Side-chain substitutions in a minibinder against a YdhG-like protein

The starting design is an 81-residue helical minibinder that rests against a YdhG-like domain-containing protein from Actinomycetes. No binder here has been made or tested, and all structures and binding effects are computed.

Target sequence: MAATGLRGPRRREAIVSATQFDTVKEYLDSFPDDVAEVLRQVQDRIRAAAPGADEVISYGIPTMRLEGRNLVHFAGWRHHVSIYPVPDDVSSLEPEIDRYLAGRGTLKLPLSEPMPLELIEKVAHLLVAQNTR

Starting binder sequence: ELKEIVKNMSAKELFELLKSIAKEKGVKEAKAFIEEVVDYASEKMERALGLFEIYLDDDDDDDIDASNFTDLAAAFEKELQ

This is the structural model for those sequences.
């Protein structure tokens, strides 16, 4: 099911006010209910991989910090969810991850398709591993 | 050359250069410059530039003009300080 009539932060509005939200909860609550639910599922999978991470807004978007370092960022947009960064080595997640890779190390996950929550959790686990060695 | 220059840039210098490129040559050229240099930046700067590019994604149908670009760059520069 595709999200329509989104009320959450638009790219143009987010650009003007990169610190529009003080908390991740406020950020998520700004979206229409169906999109907010998808974003909470993403949040839950990242939490599962990094229990103990602090959740903050950084650069205007939800950010998980582990031991004082930014672990991962995620954001909702009109048509997709972004997760940044992609782990340095994603060979264990190929070929599934390949279709979501975008730009220079971003996951771009269409809202028009089922969210690949298990893949997202595996990505988060890899990010924890590369940041806690 | 370009690698060494970018590696030694401060956040202020880099984001001022990006704003200048966007004003003089357009947002498309500023985006291309980011993609060219991001791998040579410091670790902290590289993350900021990657996040900056997420905001510049064309998928949302809202084009970013030079004024919007400039505002975003200023916000990113401030957070990097």
């Amino acid at each position: 099911m595709a999200a329509t009539g989104l009320r959450g932060p638009r790219r143009r509005e987010a650009i003007v006010s990169a610190t529009q939200f003080d908390t991740v909860k406020e950020y998520l609550d700004s979206f229409p209910d169906d999109v907010a639910e998808v974003l909470r599922q993403v949040q839950d999978r990242i939490r599962a991989a990094a229990p103990g991470a602090d959740e903050v807004i950084s650069y205007g978007i939800p950010t998980m910090r582990l031991e004082g370092r930014n672990l991962v960022h995620f954001a909702g947009w009109r048509h997709h969810v972004s997760i940044y960064p992609v782990p340095d080595d994603v060979s264990s997640l190929e070929p599934e991850i390949d279709r979501y890779l975008a730009g220079r190390g971003t996951l771009k996950l269409p809202l028009s398709e089922p969210m690949p929550l298990e893949l997202i959790e595996k990505v988060a686990h890899l990010l924890v591993a590369q940041n806690t060695r | 050359e370009l690698k060494e220059i970018v590696k030694n840039m401060s956040a202020k210098e880099l984001f001022e250069l990006l704003k200048s490129i966007a004003k003089e040559k357009g947002v498309k050229e500023a985006k291309a410059f980011i993609e060219e240099v991001v791998d040579y930046a410091s670790e902290k700067m590289e993350r900021a530039l990657g996040l900056f590019e997420i905001y510049l994604d064309d998928d949302d149908d809202d084009d970013i003009d030079a004024s919007n670009f400039t505002d975003l760059a200023a916000a990113f520069e401030k957070e990097l300080q």

The binder's fourth helix lays L51, I54 and Y55 against a largely aromatic surface formed by target Y59, H73, W77 and Y84. The aspartate-rich loop that follows meets target arginines and K108, while the fifth helix touches target I15, S58 and Y59. This design serves as the current lead until a variant surpasses it.

The first variant changes Y to W at position 55 and D to P at 63. Predicted binding deteriorates sharply, and no reliable pose emerges. Binder Y55 lay against target I15 and W77 and hydrogen-bonded to the backbone of target Y59, while loop residue D63 had no steady contact. Tryptophan adds bulk and proline restricts the backbone, but their effects cannot be separated here.

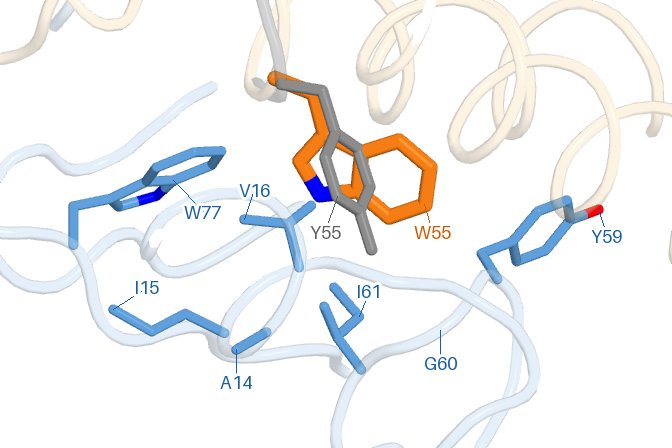
Y to W at position 55 near target I15, Y59 and W77, with the old side chain gray, the new one orange and target residues blue. The close-ups each come from a single predicted structure, whose polar contacts are dashed; some don't hold up in repeat predictions, and the text doesn't count them.

For L to I at position 51 with L to A at 56, the computed verdict is a large loss. Binder L51 nestled against target Y59, H73 and Y84, whereas L56 only grazed target R11. Reshaped packing or lost support within the fourth helix could be responsible, but the model offers no dependable complex to inspect.

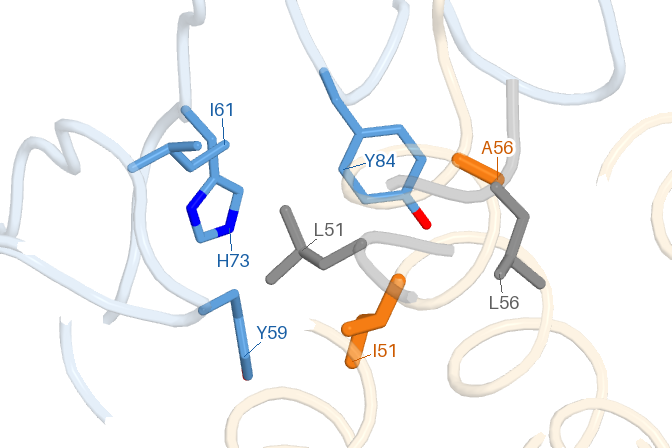
L to I at position 51 and L to A at 56, with target Y59, I61, H73 and Y84.

With D to S at position 58 and F to S at 76, the binder is predicted to bind far less avidly, and its placement becomes uncertain. Binder D58 scarcely reached target R11, but F76 rested on target Y59. A small polar serine probably cannot replace that ring.

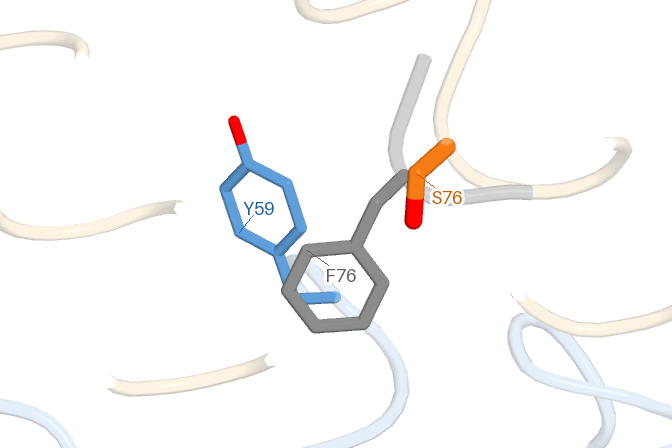
F to S at position 76, overlaid on the earlier pose beside target Y59.

The predicted effect of E to S at position 43, D to Q at 59 and L to V at 72 is a reduction in binding. Binder position 43 stays clear of the target. Q59 gives up the aspartate's contacts with target H80 and K108, and the shorter V72 leaves target I15 to brush S17. The pose shifts, and new contacts from binder D58 to target W77 and R78 apparently do not compensate.

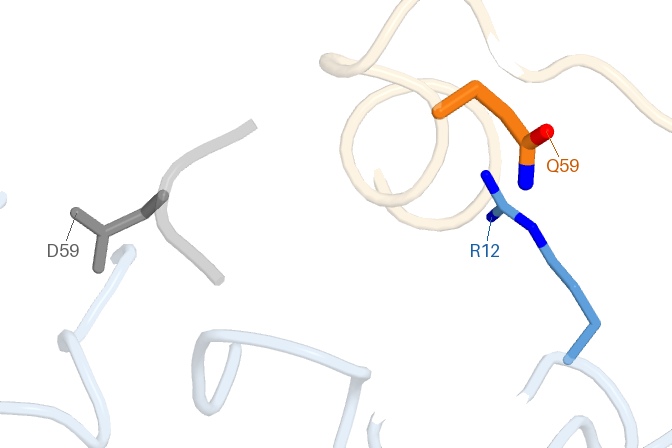
D to Q at position 59 near target R12, with the old binder overlaid on the new pose.

Changing R to Y at position 47, D to E at 59 and F to V at 76 seems, in the model, to strongly disfavor complex formation. Binder R47 hydrogen-bonded to target H73 and touched N70 and P85. Its replacement coincides with a longer acid by target H80 and a smaller side chain by target Y59. Without a credible pose, no single cause stands out.

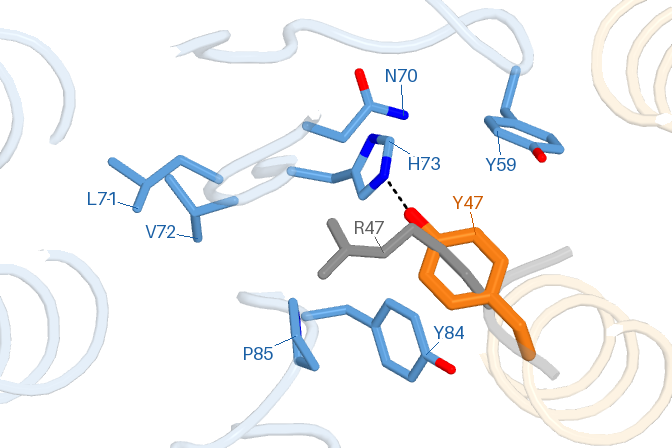
R to Y at position 47, with target N70, H73, Y84 and P85.

After L to H at position 56, D to E at 59 and L to F at 80, predicted binding falls steeply and no clear pose remains. The two binder leucines made only glancing contact, with target R11 and Y59 respectively. Glutamate keeps the charge at binder position 59, but its extra length may misplace it against target H80.

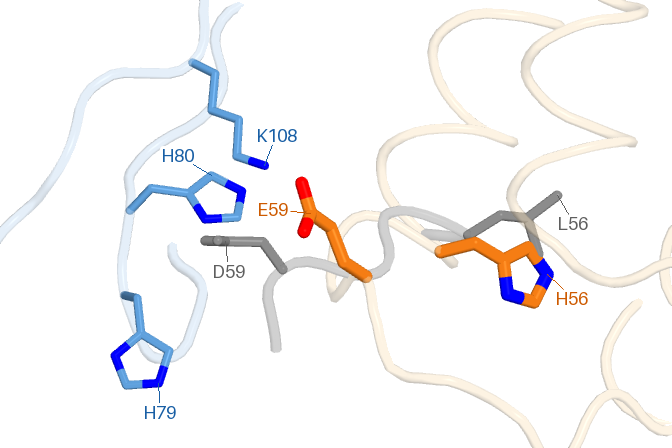
D to E at position 59 and L to H at 56, with target H79, H80 and K108.

For D to Y at position 39 with E to G at 79, the prediction is a heavy loss, with no trustworthy pose. Binder D39 formed a salt bridge with target R104, and E79 hydrogen-bonded to target S58 and the backbone of Y59. Both carboxylates disappear, and glycine may also loosen the fifth helix.

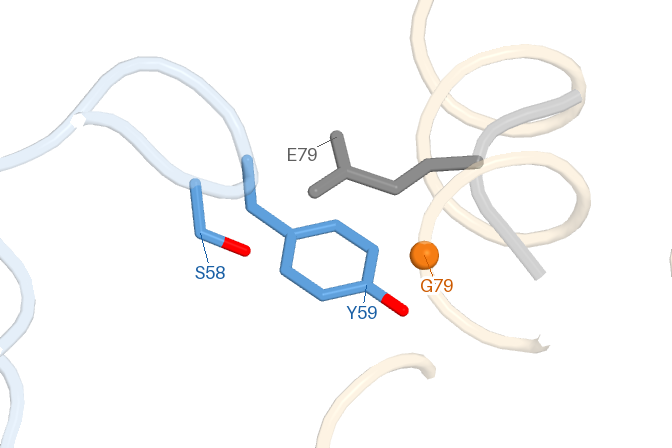
E to G at position 79, overlaid on the earlier pose beside target S58 and Y59.

With A to L at position 48, D to H at 59 and D to Y at 60, the binder is expected to bind much less avidly and cannot be placed reliably. Leucine may crowd target Y59, which binder A48 already touched. The loop also sheds acids that engaged target H80, K108 and R78.

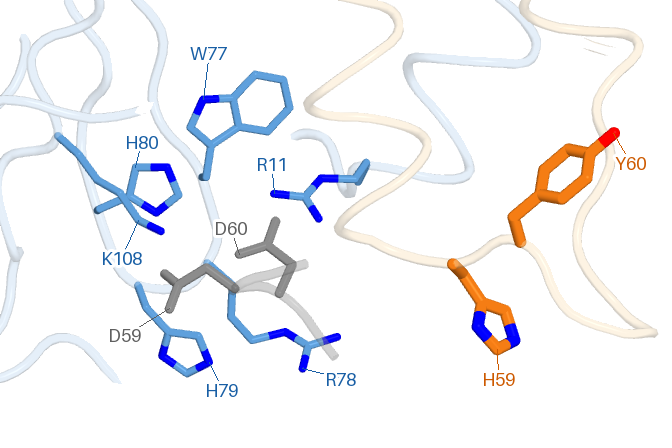
D to H at position 59 and D to Y at 60, overlaid on the earlier pose near target R78, H80 and K108.

The predicted effect of K to D at position 44, L to V at 51 and Y to F at 55 is an improvement. Binder position 44 makes no steady contact before or after. V51 keeps the leucine's partners and adds target I61. F55 loses target I15 and the backbone hydrogen bond, but keeps W77 and gains A14 and I61. A better nonpolar fit around target I61 is a plausible explanation, and all three substitutions pass into the current lead.

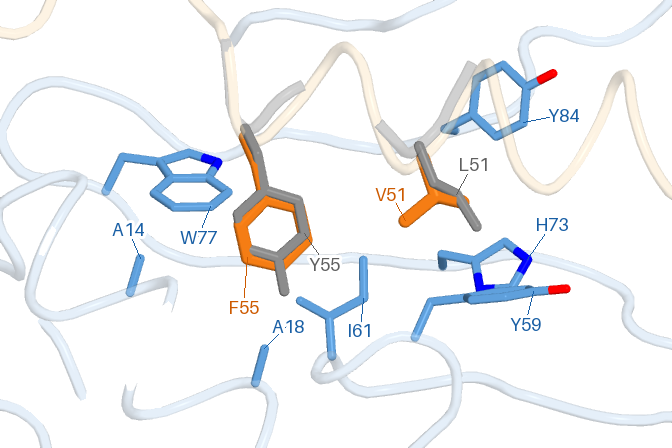
Y to F at position 55 and L to V at 51, with target A14, Y59, I61, W77 and Y84.

Changing D to M at position 39 and D to F at both 57 and 58 appears to strongly disfavor the modelled complex. The binder loses its salt bridges from position 39 to target R104 and from 57 to target K108. In a shifted pose, binder F57 meets target H80, A102 and G103, while F58 hardly engages. Nonpolar groups seem poor replacements for these charge pairs.

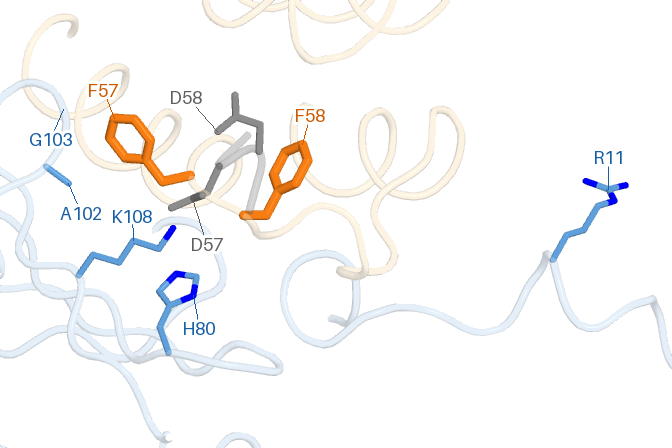
D to F at positions 57 and 58, with target R11, H80, A102, G103 and K108.

Predicted binding declines after D to Q at position 59, D to W at 60 and L to W at 72. Binder W60 trades target R11 for a broad patch including P9, W77 and R78, and W72 retains target I15. However, binder positions 57 and 59 both lose their salt bridges to target K108, which may outweigh the added packing.

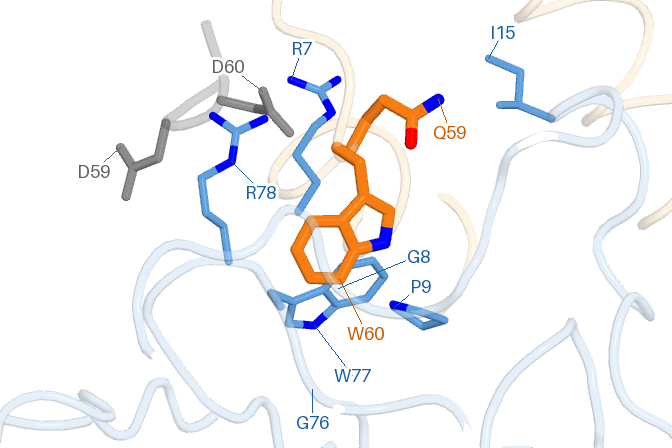
D to W at position 60 and D to Q at 59 near target P9, I15, W77 and R78, with the old binder overlaid on the new pose.

For G to I at position 50 with D to N at 58, the computed verdict is roughly neutral. Binder I50 presses against target Y84, which glycine only skimmed, and reaches R104. Binder N58 moves from target R11 to W77. Meanwhile, binder R47 loses contacts and D57 loses its bridge to target K108. The changes may cancel, and neither substitution is kept.

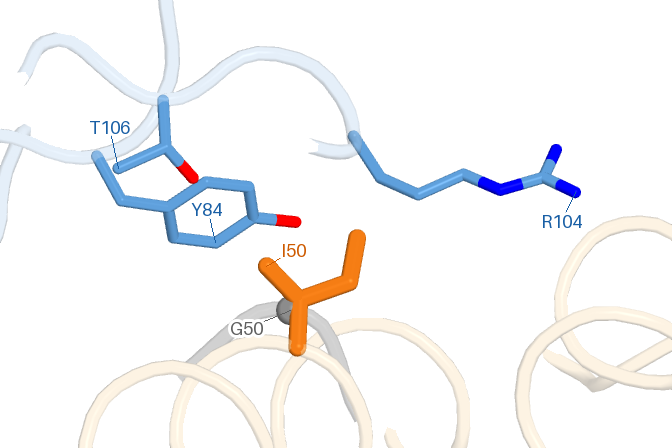
G to I at position 50, with target Y84, R104 and T106.

With A to G at position 48, D to N at 61 and D to L at 62, the binder is predicted to bind far less avidly. Binder G48 retains little contact with target Y59, and the loop's salt bridges to target R78 and R12 vanish. The pose shifts, perhaps because these neutral residues cannot hold the loop against the arginines.

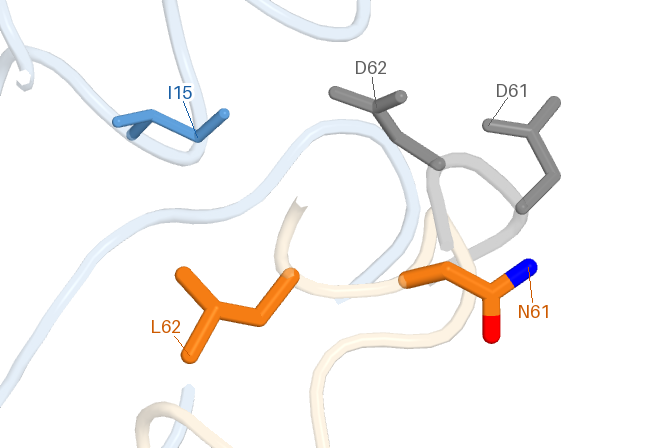
D to L at position 62 and D to N at 61 near target I15, with the old binder overlaid on the new pose.

The predicted effect of L to E at position 56 and F to V at 76 is a large reduction in binding, with no convincing pose. Binder L56, at the edge of target R11, becomes another acid beside an acidic loop. Valine again removes the ring resting on target Y59. Either change could matter.

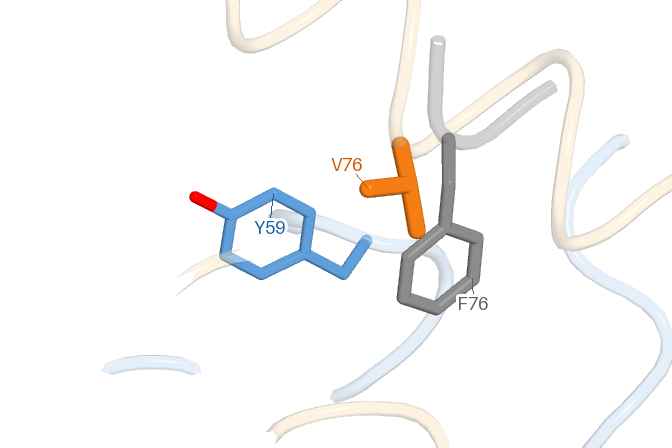
F to V at position 76, beside target Y59.

Changing F to W at position 55 and A to K at 75 seems, in the model, to favor complex formation. Binder W55 keeps target A14, I61 and W77, adds I15, A18 and G60, and hydrogen-bonds to R11 and the backbone of Y59. Binder K75 reaches target A18 and T19, which alanine did not. Both substitutions join the current lead. Tryptophan's different fate in the first variant may reflect the accompanying proline, or the leucine then at binder position 51.

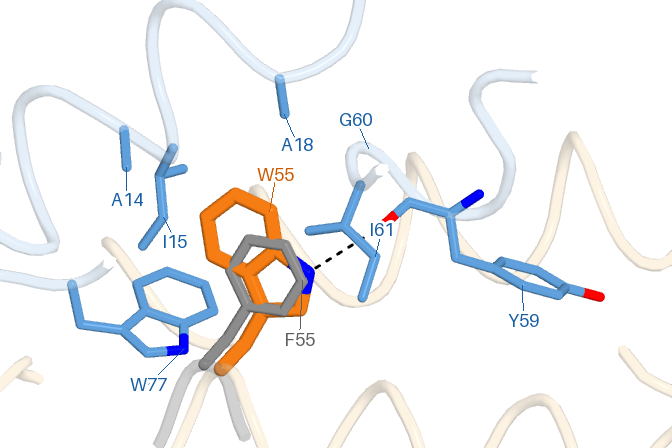
F to W at position 55, with target A14, I15, A18, Y59, I61 and W77.

After E to Q at position 35 and W to D at 55, predicted binding deteriorates severely and the pose becomes unreliable. Binder E35 was only lightly touching target R104. The likelier cause is the short, charged aspartate, which can hardly fill the nonpolar pocket between target I15, I61 and W77.

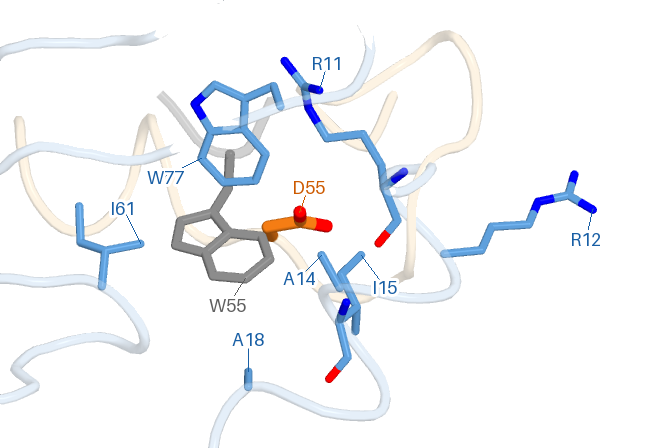
W to D at position 55, overlaid on the earlier pose among target A14, I15, I61 and W77.

The best design overall carries K to D at position 44, L to V at 51, Y to W at 55 and A to K at 75. It is predicted to bind far better than the start, with a confidently modelled interface.

Final binder sequence: ELKEIVKNMSAKELFELLKSIAKEKGVKEAKAFIEEVVDYASEDMERALGVFEIWLDDDDDDDIDASNFTDLAAKFEKELQ

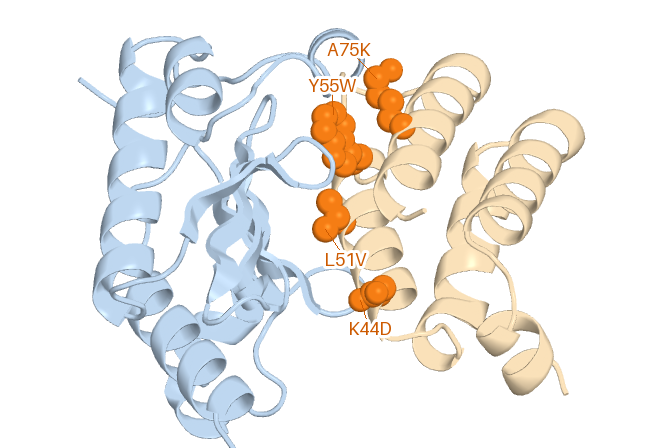
The final complex, with the target pale blue, the binder pale orange and side chains that differ from the start as orange spheres.

The predictions favor a nonpolar core bordered by charge pairs, although every variant combines substitutions, so individual preferences remain inferences. Binder position 55 suits an aromatic ring, with tryptophan contacting the pocket around target I15, I61 and W77 most fully. Beside it, binder V51 and I54 cover target Y84 and its neighbors, while A48 and F76 rest on target Y59 and K75 extends to target A18 and T19.

At the rim, the predictions favor binder aspartates at 39 for target R104, at 57 and 59 for target K108, and at 61 and 62 for the target's arginines. Binder R47 and E79 supply hydrogen bonds to target H73 and S58. The changes to avoid are those that accompany predicted losses: an acid at binder position 55, a smaller residue at 76, replacement of L56, and trading the loop's salt bridges for bulk.